# Mutating a nanobody against elongation factor 1-beta

The target is archaeal elongation factor 1-beta: MGAVAVILRVMPESPEVDIEALKAAIREKIPGVSDMRDEPIGFGLVALKVATVIQDEEGATDGIESQFLDIPGVDRAEIVDLSRMI

The starting nanobody binder, numbered sequentially along its chain: QVQLQESGGGLVQPGGSLRLSCAASGFTFRDYHMSWVRQAPGEGREWVSSILARGNPTYYADSVKGRFTIARDNVKNTLYLLMDSLKSDDTAVYYCARVEVTVDEVETSWGQGTQVTVSS

Predicted starting complex, target first:
Amino acid sequence: MGAVAVILRVMPESPEVDIEALKAAIREKIPGVSDMRDEPIGFGLVALKVATVIQDEEGATDGIESQFLDIPGVDRAEIVDLSRMI
Amino acid sequence: QVQLQESGGGLVQPGGSLRLSCAASGFTFRDYHMSWVRQAPGEGREWVSSILARGNPTYYADSVKGRFTIARDNVKNTLYLLMDSLKSDDTAVYYCARVEVTVDEVETSWGQGTQVTVSS
Repeated sequence: MGAVAVILRVMPESPEVDIEALKAAIREKIPGVSDMRDEPIGFGLVALKVATVIQDEEGATDGIESQFLDIPGVDRAEIVDLSRMI
Repeated sequence: QVQLQESGGGLVQPGGSLRLSCAASGFTFRDYHMSWVRQAPGEGREWVSSILARGNPTYYADSVKGRFTIARDNVKNTLYLLMDSLKSDDTAVYYCARVEVTVDEVETSWGQGTQVTVSS
């Protein structure tokens, strides 16, 4: 088992969520964050793609999604890609 | 241009200790996650340990947990691997790796490696 790179798609609760404040909250709560990118969806909604590093162990993927869901302003967080760092 | 130069390898008896160093240049070291990876003769590369840009958390392969410690000095641009309780199975070339993780890709830059030999 090793460290893995996880790409999450994070959906804000509404178009009124301050995206820059959400990014700051993610960086504060999620220590493995390495990259974030805005993904405009239309109708004023902007999703975030977040690249983060976690330990590849049992329950890690459910754990990281739950951590994102605990951040105020997050409606959904789902893993869309997973890569080993080696 | 990324440059990583490992040092500190050598021959050691089982139960011994070594400290590996990796001097980094050509990039902003403090911004990057770093890893140690090893390759035993005739084997593929095996991930050993990772340390995030800001120094924590640290992650370890099960085979080295409790025996190895990864550390970094962001002032000196140096990555370390402190190896204790070495076993013959730890014999390998050890590589320092800069890992760039973006939403698009994982890209890894490697050093030249330093040989660690644990022999009874």

Every structure and every effect on binding described here is a computed prediction, not a measurement.

## 1. V101Q

What does V101Q do in the binder's CDR3, where valine packs against target A5 and makes a backbone hydrogen bond to target S34?

The mutant ranks lower than the starting design, which stays as the template, the best design so far. Its pose is uncertain, but a longer, polar side chain may suit the nonpolar alanine contact poorly.

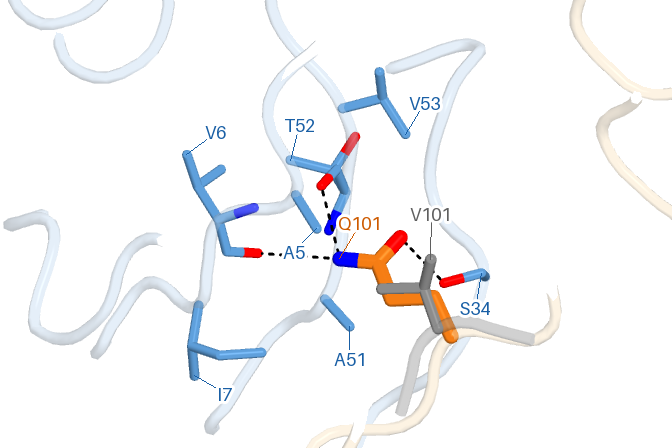
V101Q, with the old side chain gray, the new one orange, and target residues including A5 and S34 blue. These views use one predicted model apiece and draw its polar contacts as dashes; the text counts only contacts that most of the models share.

## 2. R54V

Binder R54, in CDR2, has no steady target contact, so does R54V matter?

It ranks about level with the template and is set aside. No reliable pose emerges to explain this.

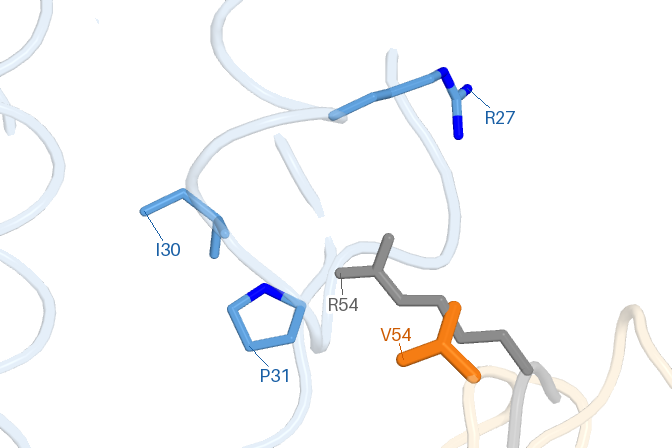
R54V with target R27, I30 and P31.

## 3. Y59N

How does Y59N fare, replacing a CDR2 ring that lies against target I54 and Q55?

The ranking hardly moves, and the template stays. Asparagine hydrogen-bonds to target Q55, perhaps offsetting the lost packing. Binder H33 gains target V53, while binder V106 loses target M85.

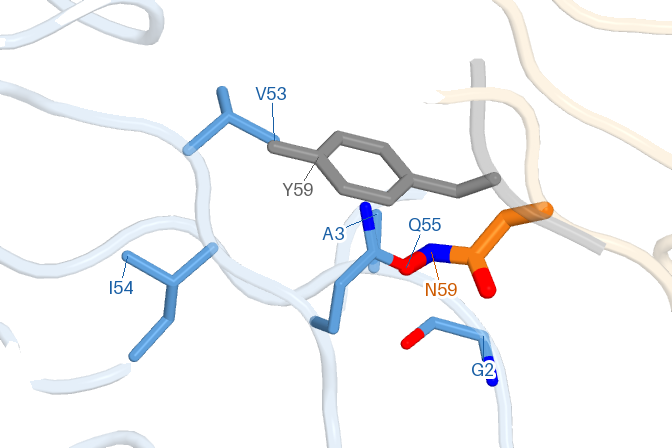
Y59N with target V53, I54 and Q55.

## 4. H33N

In CDR1, histidine only grazes target G32, V33, S34 and V53. What comes of H33N?

This mutant ranks higher and becomes the template. Asparagine merely brushes target S34 and V53, so the contacts offer little explanation, though a smaller polar group may fit more easily.

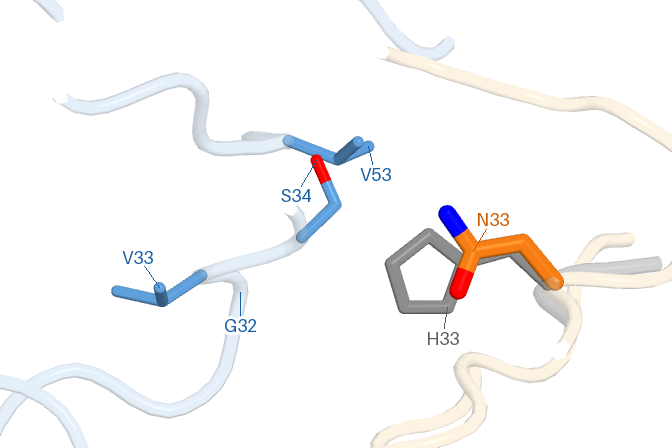
H33N with target G32, V33, S34 and V53.

## 5. T58A, V103I, E105D and T108V

What if T58A in CDR2 joins V103I, E105D and T108V in CDR3? Binder V103 makes a backbone hydrogen bond to target D35 and packs against D35, R37 and K49. Binder T108 skims target M85, and the other two lack steady contacts.

The combination ranks far lower and is dropped. It cannot be placed reliably. Isoleucine might crowd position 103, but no mutation can be blamed individually.

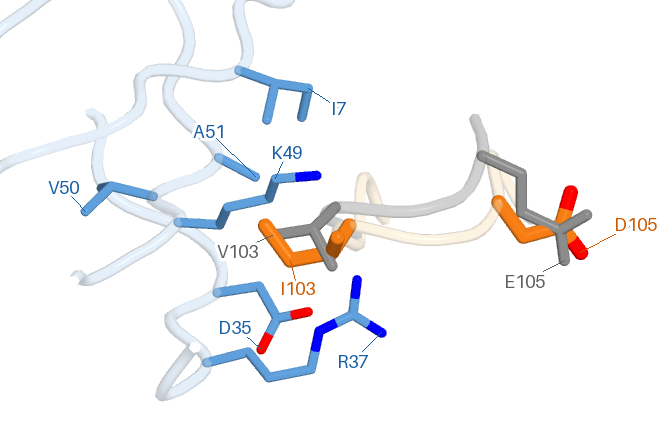
V103I and E105D with target D35, R37 and K49.

## 6. V106Y

Binder V106, in CDR3, rests on target M85. How does V106Y compare?

It ranks far lower, so valine stays. The pose is unresolved, but the ring may be too bulky for this spot.

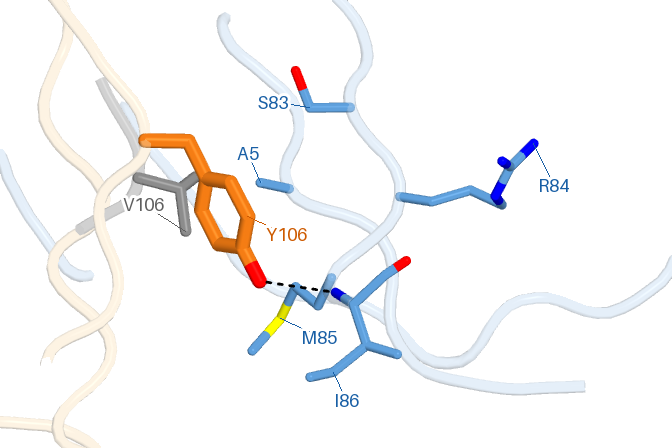
V106Y with target A5, S83, R84 and M85.

## 7. N56G

What happens when N56G removes a CDR2 side chain with no lasting target contact?

The mutant ranks higher and is carried forward. Glycine lightly touches target P31, and binder Y59 and V101 both gain packing against target V53. Glycine's backbone freedom may let the loop settle better.

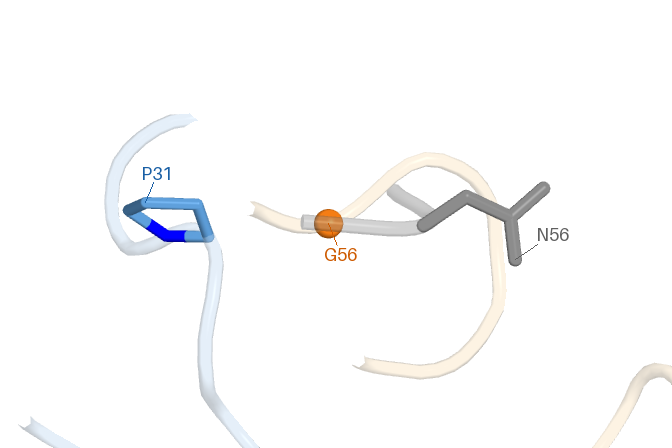
N56G with target P31.

## 8. V106W

What does V106W do to the CDR3 position that packs against target M85?

Tryptophan ranks far lower and is discarded. As with tyrosine, there is no dependable pose, and the two results suggest too little room for an aromatic ring.

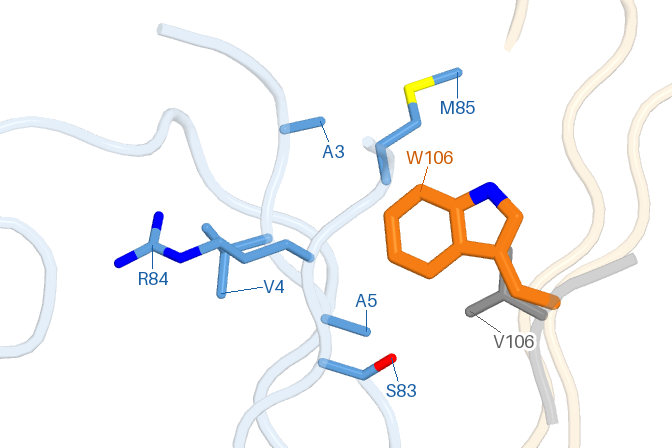
V106W with target A3, A5, R84 and M85.

## 9. V106I

And V106I, which adds one carbon to that same valine beside target M85?

It ranks about even, leaving the template unchanged. Isoleucine packs against target A5 instead. Among other shifts, binder N33 moves its hydrogen bond from target S34 to the G32 backbone. Position 106 seems to tolerate a branched aliphatic chain where rings do not fit.

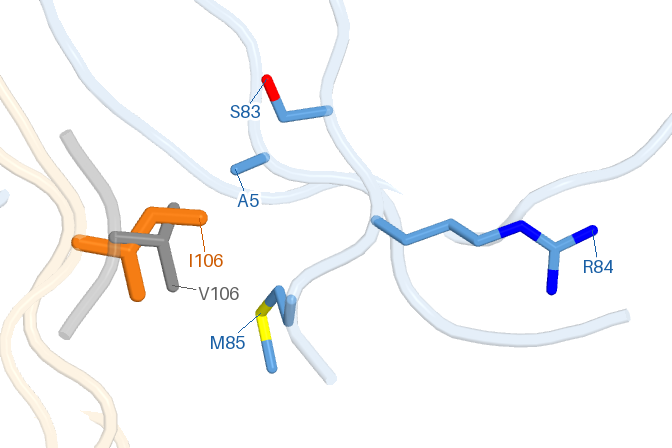
V106I with target A5, S83, R84 and M85.

## 10. D104E

Binder D104, in CDR3, forms a salt bridge with target R37. Does lengthening it through D104E make a difference?

The ranking is essentially unchanged, and aspartate stays. Glutamate keeps the bridge, although binder V106 loses target M85. Either acid apparently reaches the flexible arginine.

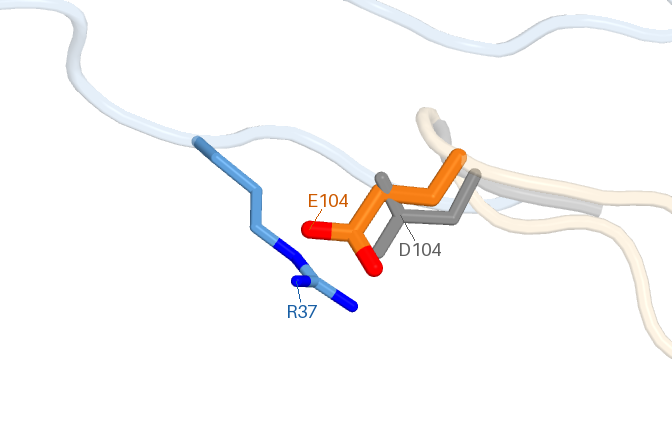
D104E with target R37.

## 11. Y59F, E100R, V106I and T108V

What follows from Y59F in CDR2 with E100R, V106I and T108V in CDR3? The tyrosine hydrogen-bonds to the target's V53 backbone and packs against V53, I54 and Q55. The glutamate has no steady partner, the valine rests on target M85, and the threonine grazes it.

Together they rank higher, and all four enter the template. Binder F59 packs against target A3, I54 and Q55, binder I106 against target A5 and M85, and binder V108 against target I86. Binder R100 finds no steady partner.

Binder S35 and V99 also gain target I86, while binder V101 trades target A5 and V53 for M85. Fuller nonpolar cover of the target's C-terminus may explain the gain, but no single mutation can be credited.

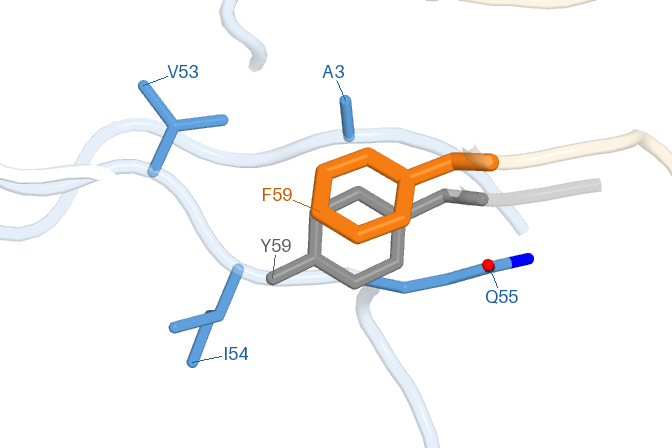
Y59F with target A3, V53, I54 and Q55.

## 12. S50M, L52F, V99E and I106V

How do S50M and L52F in CDR2 combine with V99E and I106V in CDR3? On the target, the serine brushes A3 and M85, the leucine packs against V53 and M85, the valine against M85 and I86, and the isoleucine against A5 and M85.

The set ranks far lower and is not kept. Binder M50 reaches target A3 and V53, and binder F52 meets target P31, G32 and V53. Binder E99 and V106 retain only target M85. Burying glutamate's charge could be costly, though its effect is not isolated.

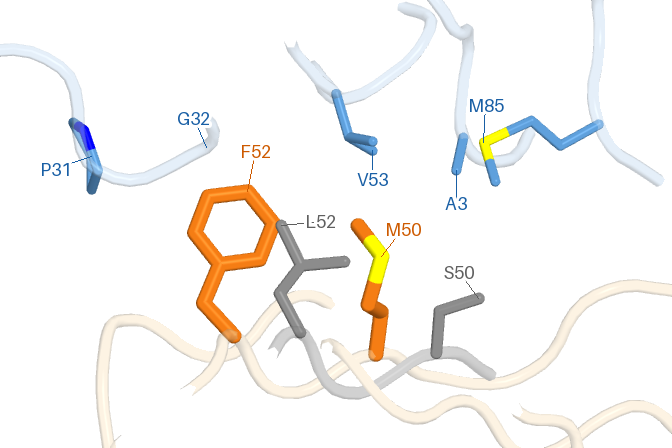
L52F and S50M with target A3, P31, G32, V53 and M85.

## 13. A97I

At the base of CDR3, alanine just reaches target I86. What does A97I bring?

The mutant ranks far lower, so alanine remains. Isoleucine still only grazes target I86, while binder S35 and V99 lose that residue and binder F59 loses target A3. The added bulk probably disturbs its neighbours' packing.

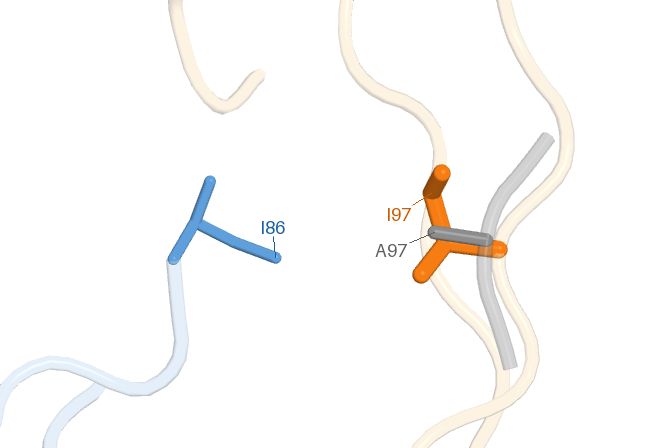
A97I with target I86.

## 14. V101L

Binder V101, in CDR3, now lies against target S34 and M85. Where does V101L land?

It ranks far lower than the template, which stands. Leucine contacts target A5, S34 and A51 but not M85. Binder S35 and V99 lose target I86, and binder T102 loses target D35. Like glutamine, leucine may be too long here.

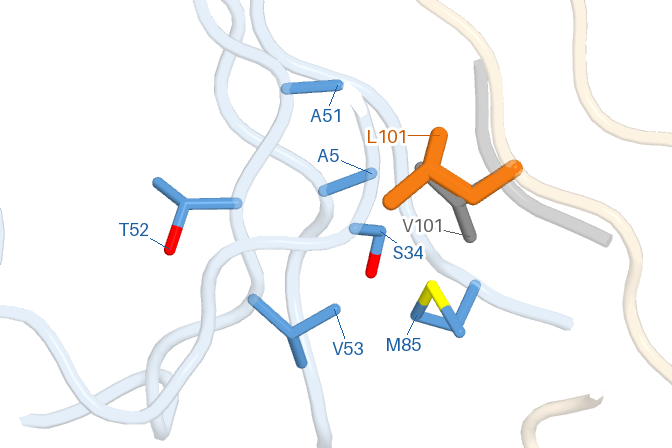
V101L with target A5, S34, A51 and M85.

## 15. F59M

What if F59M replaces the CDR2 ring covering target A3, I54 and Q55?

The two rank about the same, and phenylalanine is retained. Methionine packs against target V53, I54 and Q55, while binder W47 picks up target A3. Given the asparagine result too, this position looks permissive.

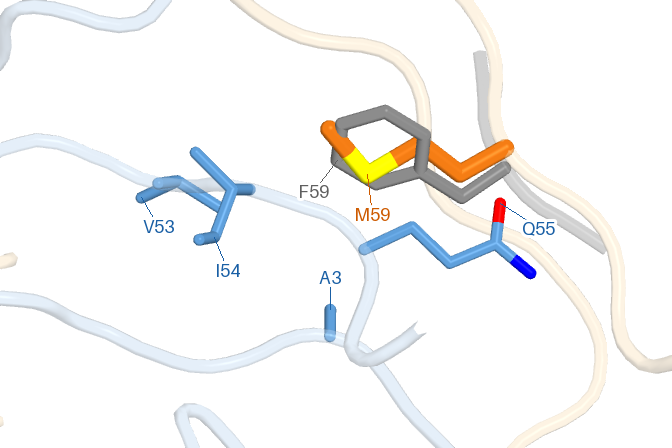
F59M with target A3, V53, I54 and Q55.

## 16. S50L, V99G, D104L and V108A

What results from S50L in CDR2 plus V99G, D104L and V108A in CDR3? Binder S50 skims target A3 and M85, and binder D104 pairs with target R37. Both valines pack against target I86, with binder V99 also meeting target M85.

This mutant ranks far lower and is dropped. Its placement is uncertain. Removing the acid and trimming two nonpolar side chains plausibly hurts, but the four effects cannot be separated.

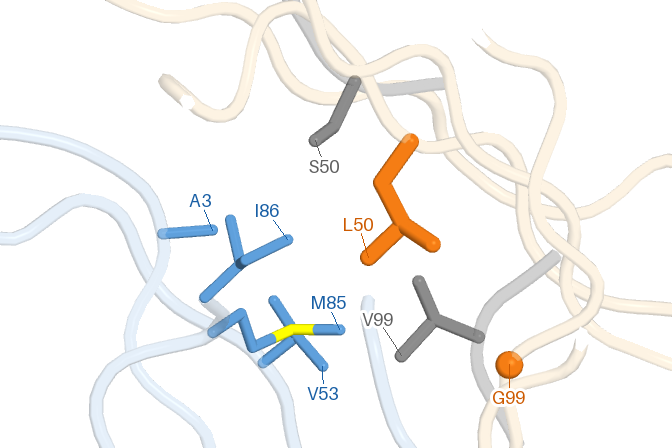
S50L and V99G with target A3, V53, M85 and I86.

## 17. L52R

In CDR2, leucine sits against target V53 and M85. How does L52R do?

Arginine ranks far lower, so leucine stays. No trustworthy pose is found, but a long, charged side chain probably suits these two nonpolar partners poorly.

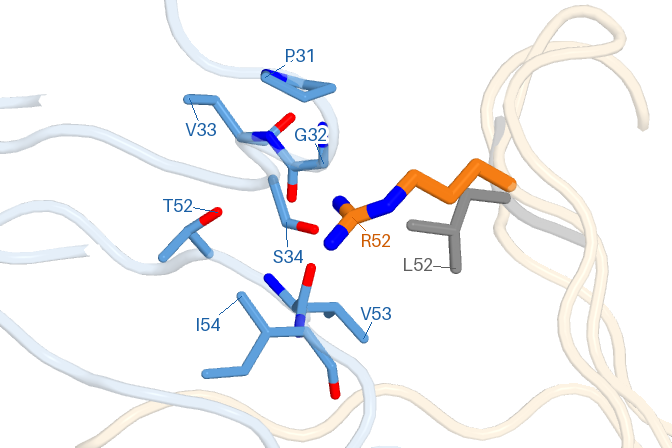
L52R laid onto the template's pose, with target P31, G32, S34 and V53.

## 18. S35D

Binder S35, in CDR1, packs against target I86. What is the effect of S35D?

The mutant ranks far lower and is not adopted. Aspartate only brushes target M85 and I86. Binder V99 loses target I86, and binder N33 loses its hydrogen bond to target S34. A charge is probably unwelcome beside this nonpolar tail.

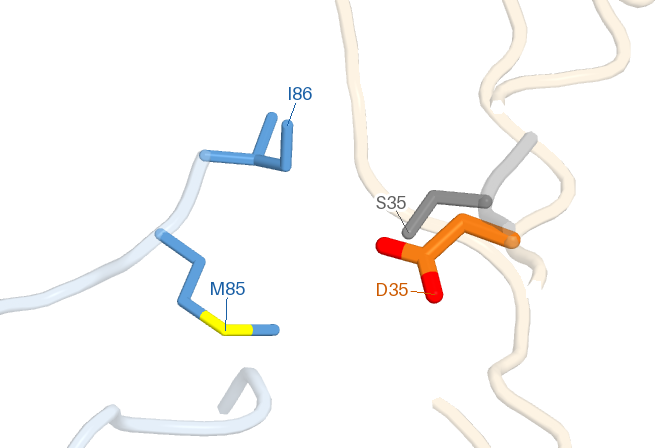
S35D with target M85 and I86.

## The resulting design

The best design carries H33N, N56G, Y59F, E100R, V106I and T108V. It ranks far higher than the start, and its interface is predicted with confidence.

Its sequence is: QVQLQESGGGLVQPGGSLRLSCAASGFTFRDYNMSWVRQAPGEGREWVSSILARGGPTFYADSVKGRFTIARDNVKNTLYLLMDSLKSDDTAVYYCARVRVTVDEIEVSWGQGTQVTVSS

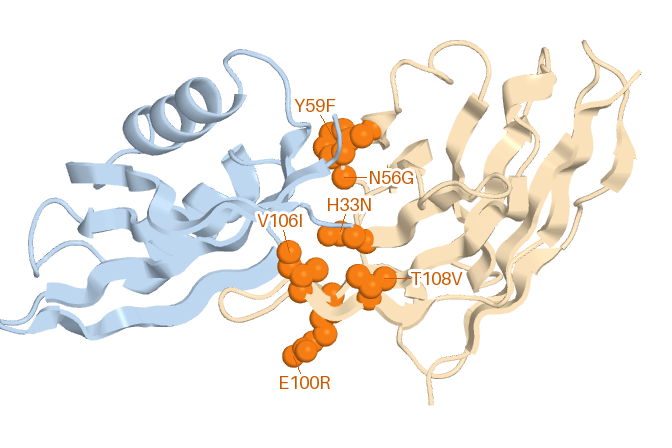
The final complex, with the target pale blue, the binder pale orange, and side chains that differ from the start as orange spheres.

## What this target wants from a binder

The predictions favor a snug, uncharged cradle for target M85 and I86. Binder L52, V99, V101 and I106 cover the methionine, while binder S35, V37, W47, V99, V108 and W110 surround the isoleucine. Size appears to matter as well as nonpolar character: alanine is favored at binder position 97, valine at 101, and valine or isoleucine at 106.

Around this core, the favored design keeps several polar links. Binder N33 hydrogen-bonds to target S34, and binder Y60 and V103 make backbone hydrogen bonds to target Q55 and D35, respectively. Either acid at binder position 104 pairs with target R37. In CDR2, glycine is favored at 56, while 59 accepts varied side chains that stay in touch with target Q55.

The predictions disfavor aspartate at binder position 35, arginine at 52, longer side chains at 97 and 101, and aromatic rings at 106.